# Editing a nanobody against a YciI family protein

The target is a YciI family protein from the Acinetobacter calcoaceticus/baumannii complex.

Target sequence: MYVINLTYNKPMSEVNALFDVHIEWVQKYLDNGIFIAAGSKSPRNGGVILTKSIPSEELDQILMEDPYQQVADYLVINVDITLVNEGFSELNRI

Starting nanobody, numbered sequentially along the chain: QVQLQESGGGLVQAGGSLRLSCAASGSFTSPYTMGWYRQAPGKQREFVAISTSSITYAAGSVKGRFTISRDNAKNTVYLQMNSLEPEDTAVYYCNVFYNKKDYWGQGTQVTVSA

This is the structural model for those sequences.
Amino acid sequence: MYVINLTYNKPMSEVNALFDVHIEWVQKYLDNGIFIAAGSKSPRNGGVILTKSIPSEELDQILMEDPYQQVADYLVINVDITLVNEGFSELNRI
Amino acid sequence: QVQLQESGGGLVQAGGSLRLSCAASGSFTSPYTMGWYRQAPGKQREFVAISTSSITYAAGSVKGRFTISRDNAKNTVYLQMNSLEPEDTAVYYCNVFYNKKDYWGQGTQVTVSA
């Protein structure tokens, strides 16, 4: 699983201007099953996207399509999920 | 290096149309984003429209009136502006985002008279 941390590097006016097109990109990859979940951070200085395991080159191409490339920094953490709560067994080895 | 050449600005009556063009020069070896921004006197630069490799989008203030399109073979982006209003008067800037870097054109003036 990838944990993708976005941190805004531009004023919120620029970030907000691109919000709707960023959400269209997020929804595209939620719909095709590559993205598991996405949400805003608290405090609100960015967002987090959870993805299933895919080749890193494929992830890089997907991230480069994100309009938020212009307004955010990305930190990508690759996690091997091996311990899961019984109610969330679908996260195992994702 | 990326260099941008904008064209198509000018003076137009309200209700009229203009088409802006921006040609990008350079060797693109990875995906890049093209877009349009504008700045009216005394205001901050404002997002207008964007074209990524998979998405096109126009800001809510111009949606339905402005359409972005892109010719990847020519590395050229277009902004079709219809039903122009005096509030659309601004300098319009082409933007390219490539390899974590923004490139900006010099801008083209659009003036919409009543």
């Amino acid at each position: 699983m990838y944990v993708i941390n976005l941190t805004y590097n531009k004023p919120m006016s620029e970030v907000n201007a691109l919000f709707d097109v960023h959400i269209e990109w997020v929804q595209k990859y939620l719909d095709n099953g590559i993205f598991i979940a996405a949400g805003s951070k608290s405090p609100r200085n960015g967002g987090v996207i959870l993805t299933k395991s895919i080749p890193s080159e494929e992830l890089d191409q997907i991230l480069m399509e994100d309009p938020y490339q212009q307004v955010a920094d990305y930190l990508v953490i690759n996690v091997d999920i091996t311990l899961v709560n019984e109610g969330f067994s679908e996260l195992n080895r994702i | 290096q990326v260099q941008l050449q904008e064209s198509g600005g000018g003076l137009v009556q309200a209700g009229g149309s203009l088409r802006l063009s921006c040609a990008a020069s350079g060797s693109f070896t990875s995906p890049y984003t093209m877009g349009w921004y504008r700045q009216a006197p005394g205001k901050q630069r404002e997002f207008v429209a964007i074209s990524t490799s998979s998405i096109t989008y126009a800001a809510g203030s111009v949606k339905g009136r402005f359409t972005i399109s892109r010719d990847n073979a020519k590395n050229t982006v277009y902004l079709q502006m219809n039903s122009l209003e005096p509030e659309d008067t601004a300098v319009y800037y082409c933007n390219v985002f490539y390899n974590k870097k923004d490139y900006w054109g010099q801008g083209t003036q659009v003036t919409v008279s009543a």

Every structure here, and every gain, loss or tie, is a computational estimate rather than a measurement.

## 1. What do Y57V and F97A do to the starting binder?

The design underperforms in silico. The edits shrink aromatic side chains in the binder's CDR2 and CDR3. Neither the starting binder nor this one can be placed reliably on the target, so contacts cannot explain the loss.

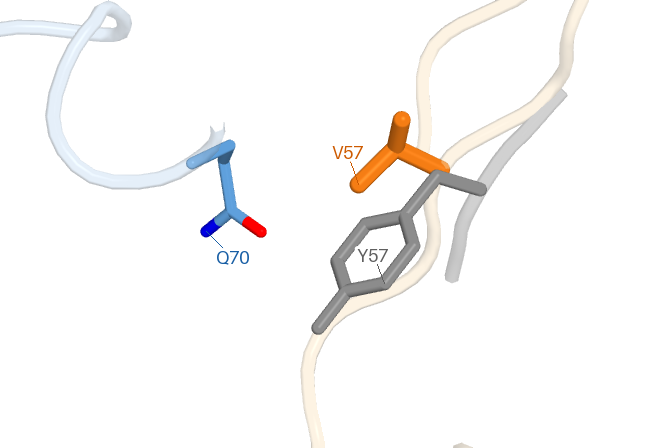
Y57V is shown with target Q70, the old binder laid onto the new pose; in close-ups the old side chain is gray, the new one orange and target residues blue. Dashes in these pictures mark polar contacts in a single prediction; the text goes by what most predictions agree on, which may be fewer bonds.

## 2. How does the binder respond to S54R and F97W?

Predicted binding is reduced. CDR2 gains a long, positively charged side chain and CDR3 a larger ring, but the pose remains uncertain and neither edit can be singled out.

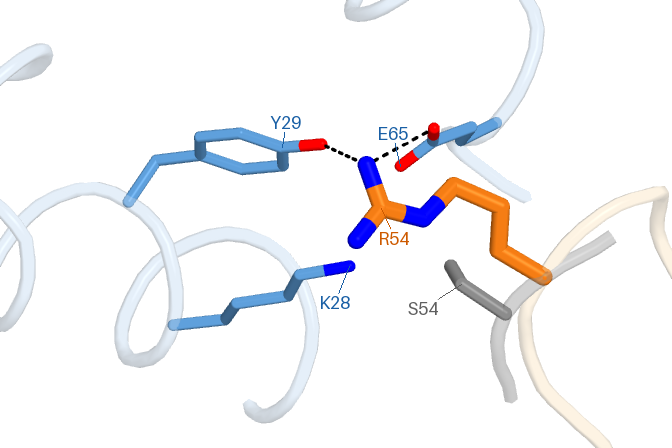
S54R is shown with target K28, Y29 and E65.

## 3. What comes of pairing Y57L with N95D?

This pair underperforms the starting binder in silico. Leucine replaces the CDR2 tyrosine, and aspartate brings a negative charge to the base of CDR3. With no dependable pose before or after, the cause is unclear.

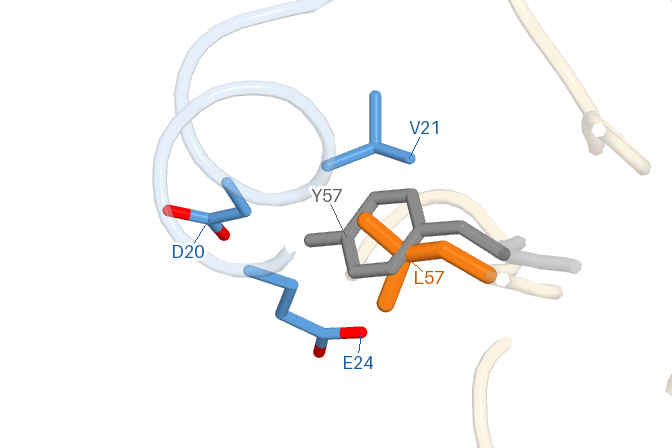
Y57L is shown with target D20, V21 and E24.

## 4. What is the effect of A58E?

Predicted binding is improved, and A58E is carried forward into the parent sequence, the best design so far. The binder now has a credible pose, yet its new CDR2 glutamate makes no consistent contact with the target. Any benefit may be indirect, perhaps through the shape of the loop.

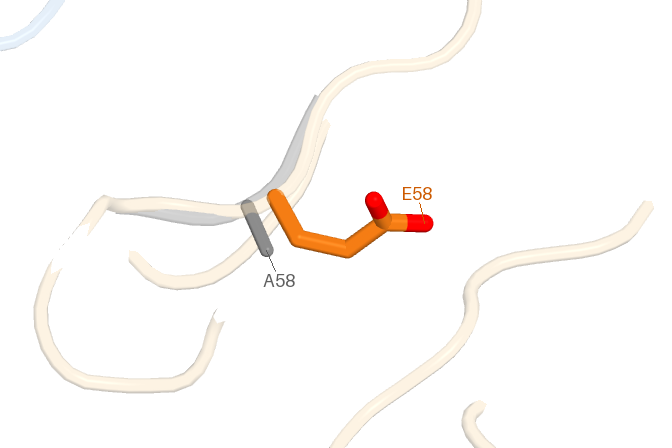
A58E is shown with no target residue close enough to draw.

## 5. What happens with Y57F?

Predicted binding is essentially unchanged, so the parent sequence keeps its tyrosine. Binder Y57 lies against target D20, V21 and E24 and forms a hydrogen bond with D20. Phenylalanine, which lacks the hydroxyl, keeps the packing and loses the bond. In this pose, the ring appears to matter more than the hydroxyl.

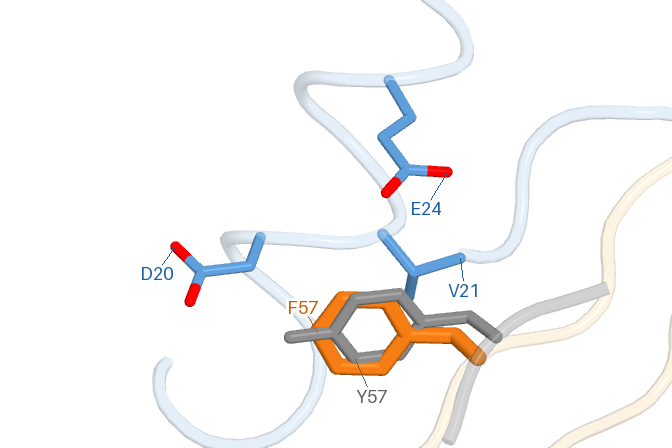
Y57F is shown with target D20, V21 and E24.

## 6. How do T52E, S54D and D102Y fare together?

They underperform in silico, and the pose becomes uncertain. In the parent sequence, T52 grazes target E65 and P67, S54 hydrogen-bonds to target K28 and E65, and D102 in CDR3 hydrogen-bonds to target Q70. New acidic side chains near E65 may be repelled, and tyrosine may disrupt the bond to Q70, but these effects cannot be separated.

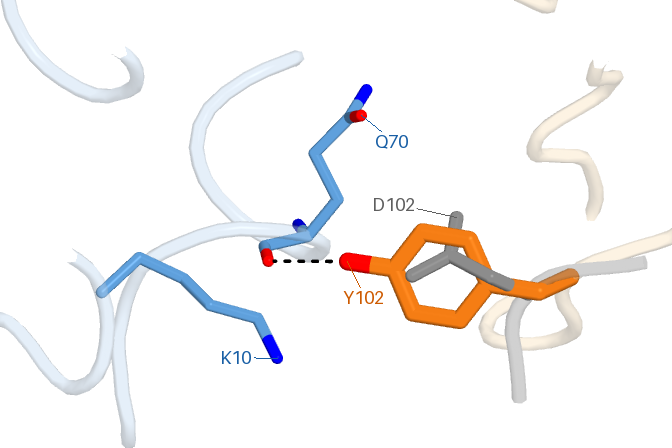
D102Y is shown with target K10 and Q70.

## 7. Where do S53N, Y57A and F97V lead?

Predicted binding falls, and the binder no longer has a reliable placement. Its S53 only brushes target E65, whereas Y57 covers target D20, V21 and E24, and F97 rests against target Q69 and Q70. Removing both rings plausibly costs too much contact surface, though S53N may also contribute.

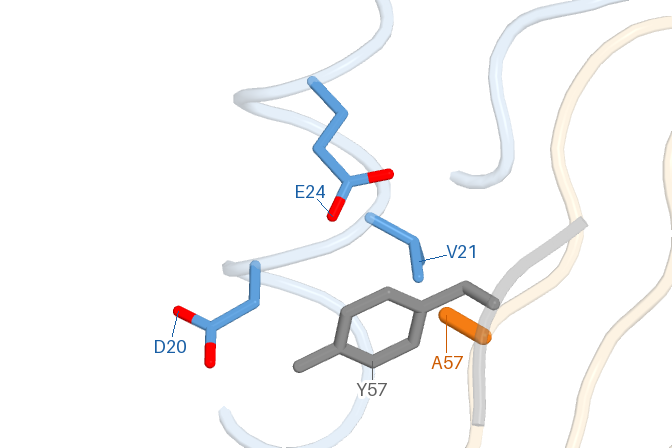
Y57A is shown with target D20, V21 and E24.

## 8. What follows from I55V and N99L?

The design underperforms the parent sequence in silico and has no trustworthy pose. Binder I55 sits against target W25, a contact the shorter valine might weaken. Binder N99 in CDR3 has no lasting target contact, so leucine there could affect the loop itself. Either edit could be responsible.

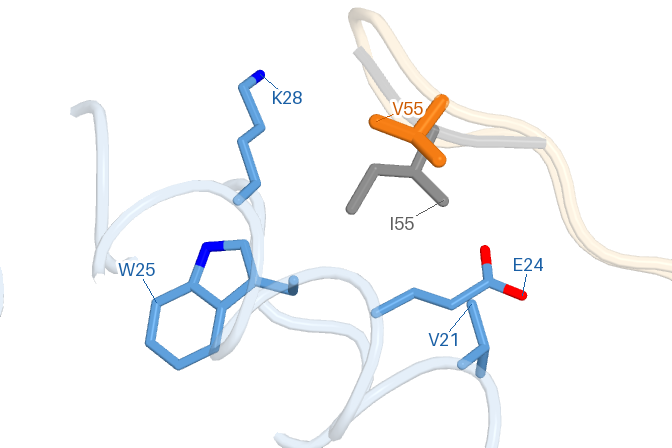
I55V is shown with target V21, E24, W25 and K28, the variant laid onto the earlier design's pose.

## 9. What about S53K with S54A?

Predicted binding is reduced, and the pose is again in doubt. Alanine lacks the hydroxyl that lets binder S54 hydrogen-bond to target K28 and E65. Lysine at 53 might pair with E65, which the serine only skims, but it could also be repelled by K28. The two edits are not tested apart.

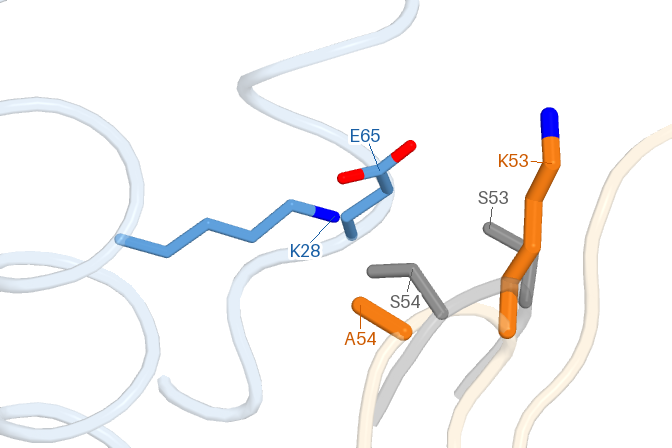
S54A and S53K are shown with target K28 and E65.

## 10. What do I50L and I55E change?

The design outperforms the parent sequence in silico by a wide margin, and both CDR2 edits are carried forward. Binder residue 50 trades target V21 for P67, another nonpolar partner suited to leucine. Residue 55 leaves target W25, and its glutamate forms a salt bridge with K28, although it also lies against the like-charged E65.

Elsewhere, the binder's framework Y37 gains a hydrogen bond to target Q70, and its F47 meets target V21. Binder Y57 lets go of target D20 and reaches W25. The gain may come from this broader reseating, and neither edit can take the credit alone.

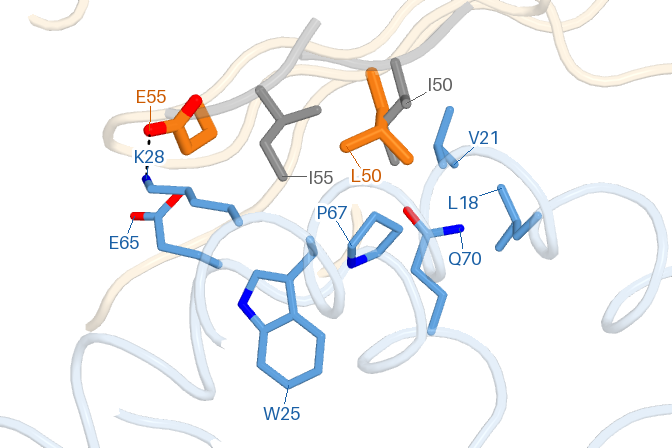
I55E and I50L are shown with target L18, V21, W25, K28, E65, P67 and Q70.

## 11. How does the combination of S30G, T33S and L50I perform?

It underperforms in silico. In CDR1, residue 30 stays clear of the target and residue 33 keeps only a glancing contact with target Q70. Isoleucine at 50 lies against Q70 instead of target P67, and binder P31 picks up target M64. Losing the leucine's fit against P67 is a plausible cause, though glycine could also loosen CDR1.

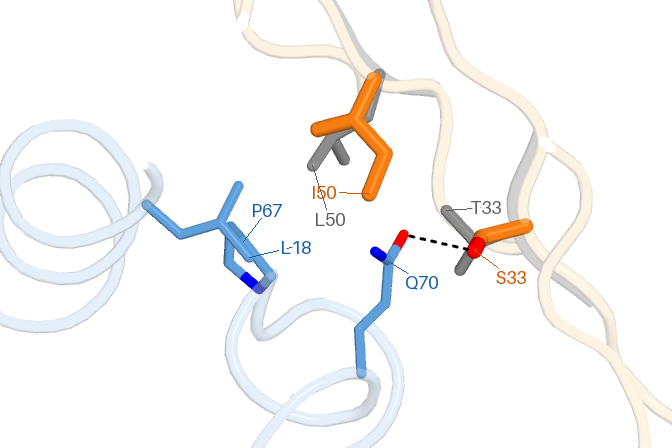
L50I and T33S are shown with target L18, P67 and Q70.

## 12. What does Y57L do on its own?

Predicted binding is sharply reduced, and no reliable pose remains. In the current parent sequence, Y57 nestles against target V21, W25 and P67 and hydrogen-bonds to the backbone of target E65. Leucine is hydrophobic but offers neither a broad, flat ring nor a hydroxyl. This single edit points to position 57 as an anchor.

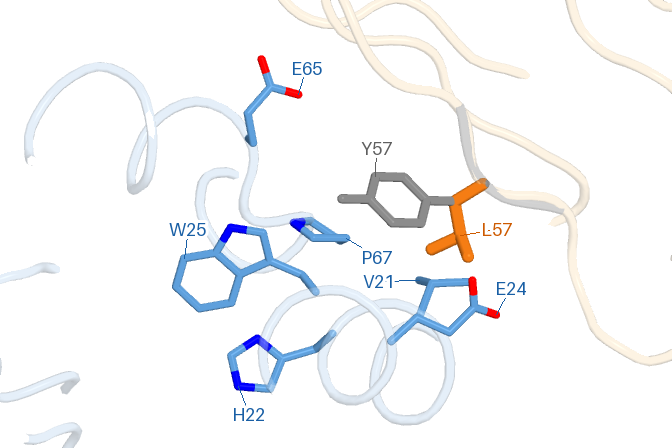
Y57L is shown with target V21, H22, E24, W25, E65 and P67, the variant laid onto the earlier design's pose.

## 13. What is the result of T33S, S53G and E55V?

Predicted binding improves, and all three edits join the parent sequence. Binder residue 33 still just grazes target Q70, and residue 53 has no persistent contact either way. Valine at 55 gives up the salt bridge to target K28 but stays against target E65 without a repelling charge.

That trade may be favorable, or glycine may help CDR2 bend. T33S and valine at 55 each appeared in an earlier design that underperformed, so neither guarantees a gain.

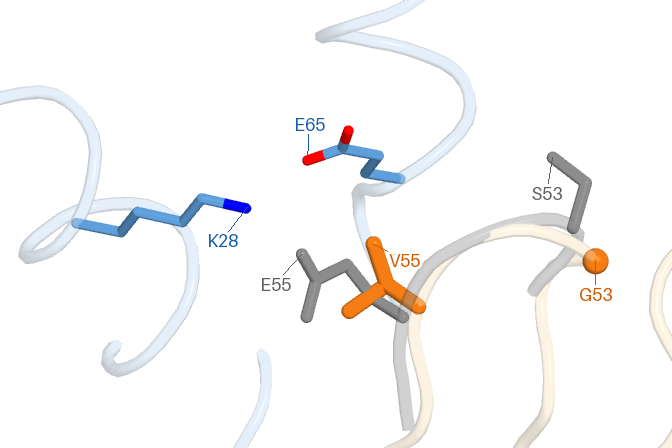
E55V and S53G are shown with target K28 and E65.

## 14. How do T52K and F97N play out?

The design underperforms heavily in silico. Binder T52 rests on target E65, while the longer lysine spreads over M64, E65, D66 and Q69 and hydrogen-bonds to the M64 backbone. Binder S33 gains a hydrogen bond to target Q70, and binder K100 bonds to target Q69.

Asparagine at 97, however, keeps Q70 and loses the phenylalanine's contact with Q69. The added contacts do not explain the drop. The missing ring or the cost of confining a lysine may outweigh them.

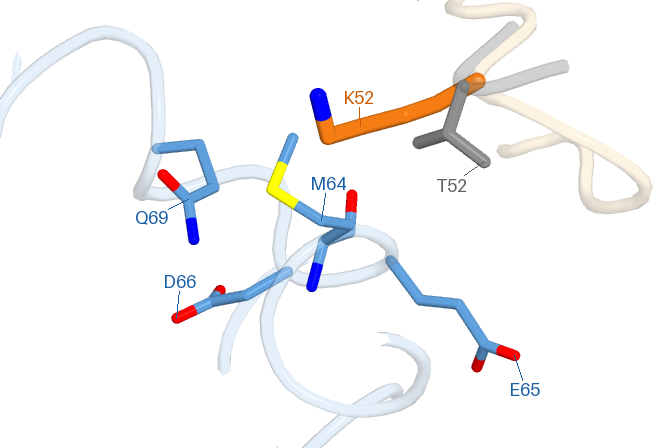
T52K is shown with target M64, E65, D66 and Q69.

## 15. What happens when S54N accompanies D102N?

The pair outperforms the parent sequence in silico and is kept. Binder residue 54 loses its faint contact with target E65, while residue 102 sheds its charge and still only brushes target K10 and Q70. Binder T52 gains a hydrogen bond to the backbone of target M64. A small adjustment of CDR2 may be responsible, since the edited residues' own contacts explain little.

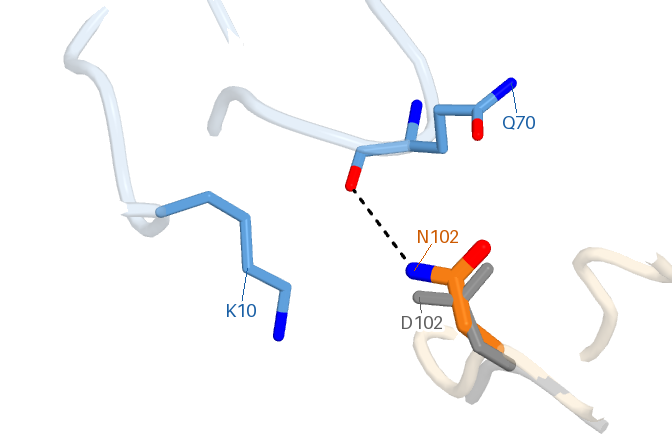
D102N is shown with target K10 and Q70.

## 16. What do Y57V and F97M do to the parent sequence?

Predicted binding drops steeply, and the pose becomes unreliable. Valine is probably too short to replace Y57 against target V21, W25 and P67, and it cannot make the side-chain hydrogen bond to the target's E65 backbone. Flexible methionine replaces the ring lying on target Q69 and Q70. Given design 12, losing the tyrosine could be enough to explain the result.

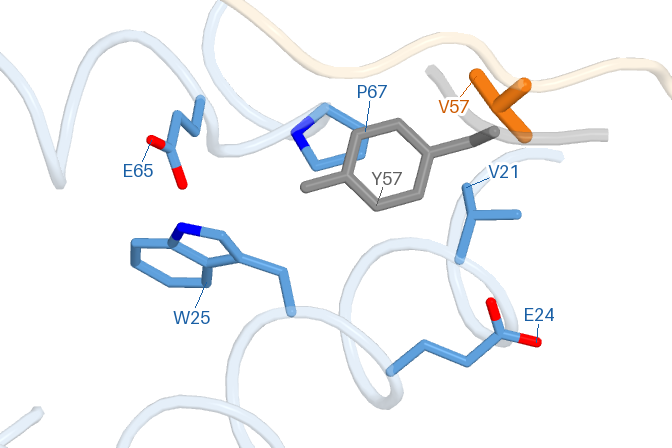
Y57V is shown with target V21, E24, W25, E65 and P67.

## Which design comes out on top?

Design 15 does, with a confidently modelled interface and predicted binding far better than at the start. It carries T33S, I50L, S53G, S54N, I55V, A58E and D102N.

Final sequence: QVQLQESGGGLVQAGGSLRLSCAASGSFTSPYSMGWYRQAPGKQREFVALSTGNVTYEAGSVKGRFTISRDNAKNTVYLQMNSLEPEDTAVYYCNVFYNKKNYWGQGTQVTVSA

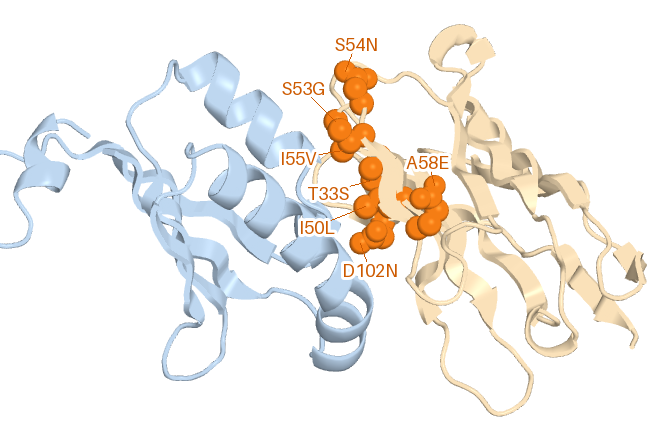
The whole final complex is shown with the target pale blue, the binder pale orange and the side chains that differ from the start as orange spheres.

## What does this target want from a binder?

The predictions favor nonpolar packing on the target's helices, supported by polar contacts. The clearest preference is an aromatic ring at binder position 57, where tyrosine meets target V21, W25 and P67 and bonds to the E65 backbone. Phenylalanine is tolerated in the earlier pose but untested in the final one.

Elsewhere in CDR2, the favored design puts leucine at 50 against target P67 and uncharged side chains, T52 and V55, against target E65, with T52 also bonding to the M64 backbone. In CDR3, F97 covers target Q69 and Q70. Every design replacing it underperforms in silico, though always alongside other edits.

The binder's framework contributes too: F47 lies on target A17, L18 and V21, Y37 hydrogen-bonds to target Q70, and K63 forms a salt bridge with target E24. Binder E58 is worth keeping for its predicted benefit, despite making no regular contact.

The predictions argue against nonaromatic side chains at 57 and, less firmly, against replacing F97 or placing charged side chains at 52. An extra hydrogen bond or salt bridge is not enough on its own to make a design better in silico.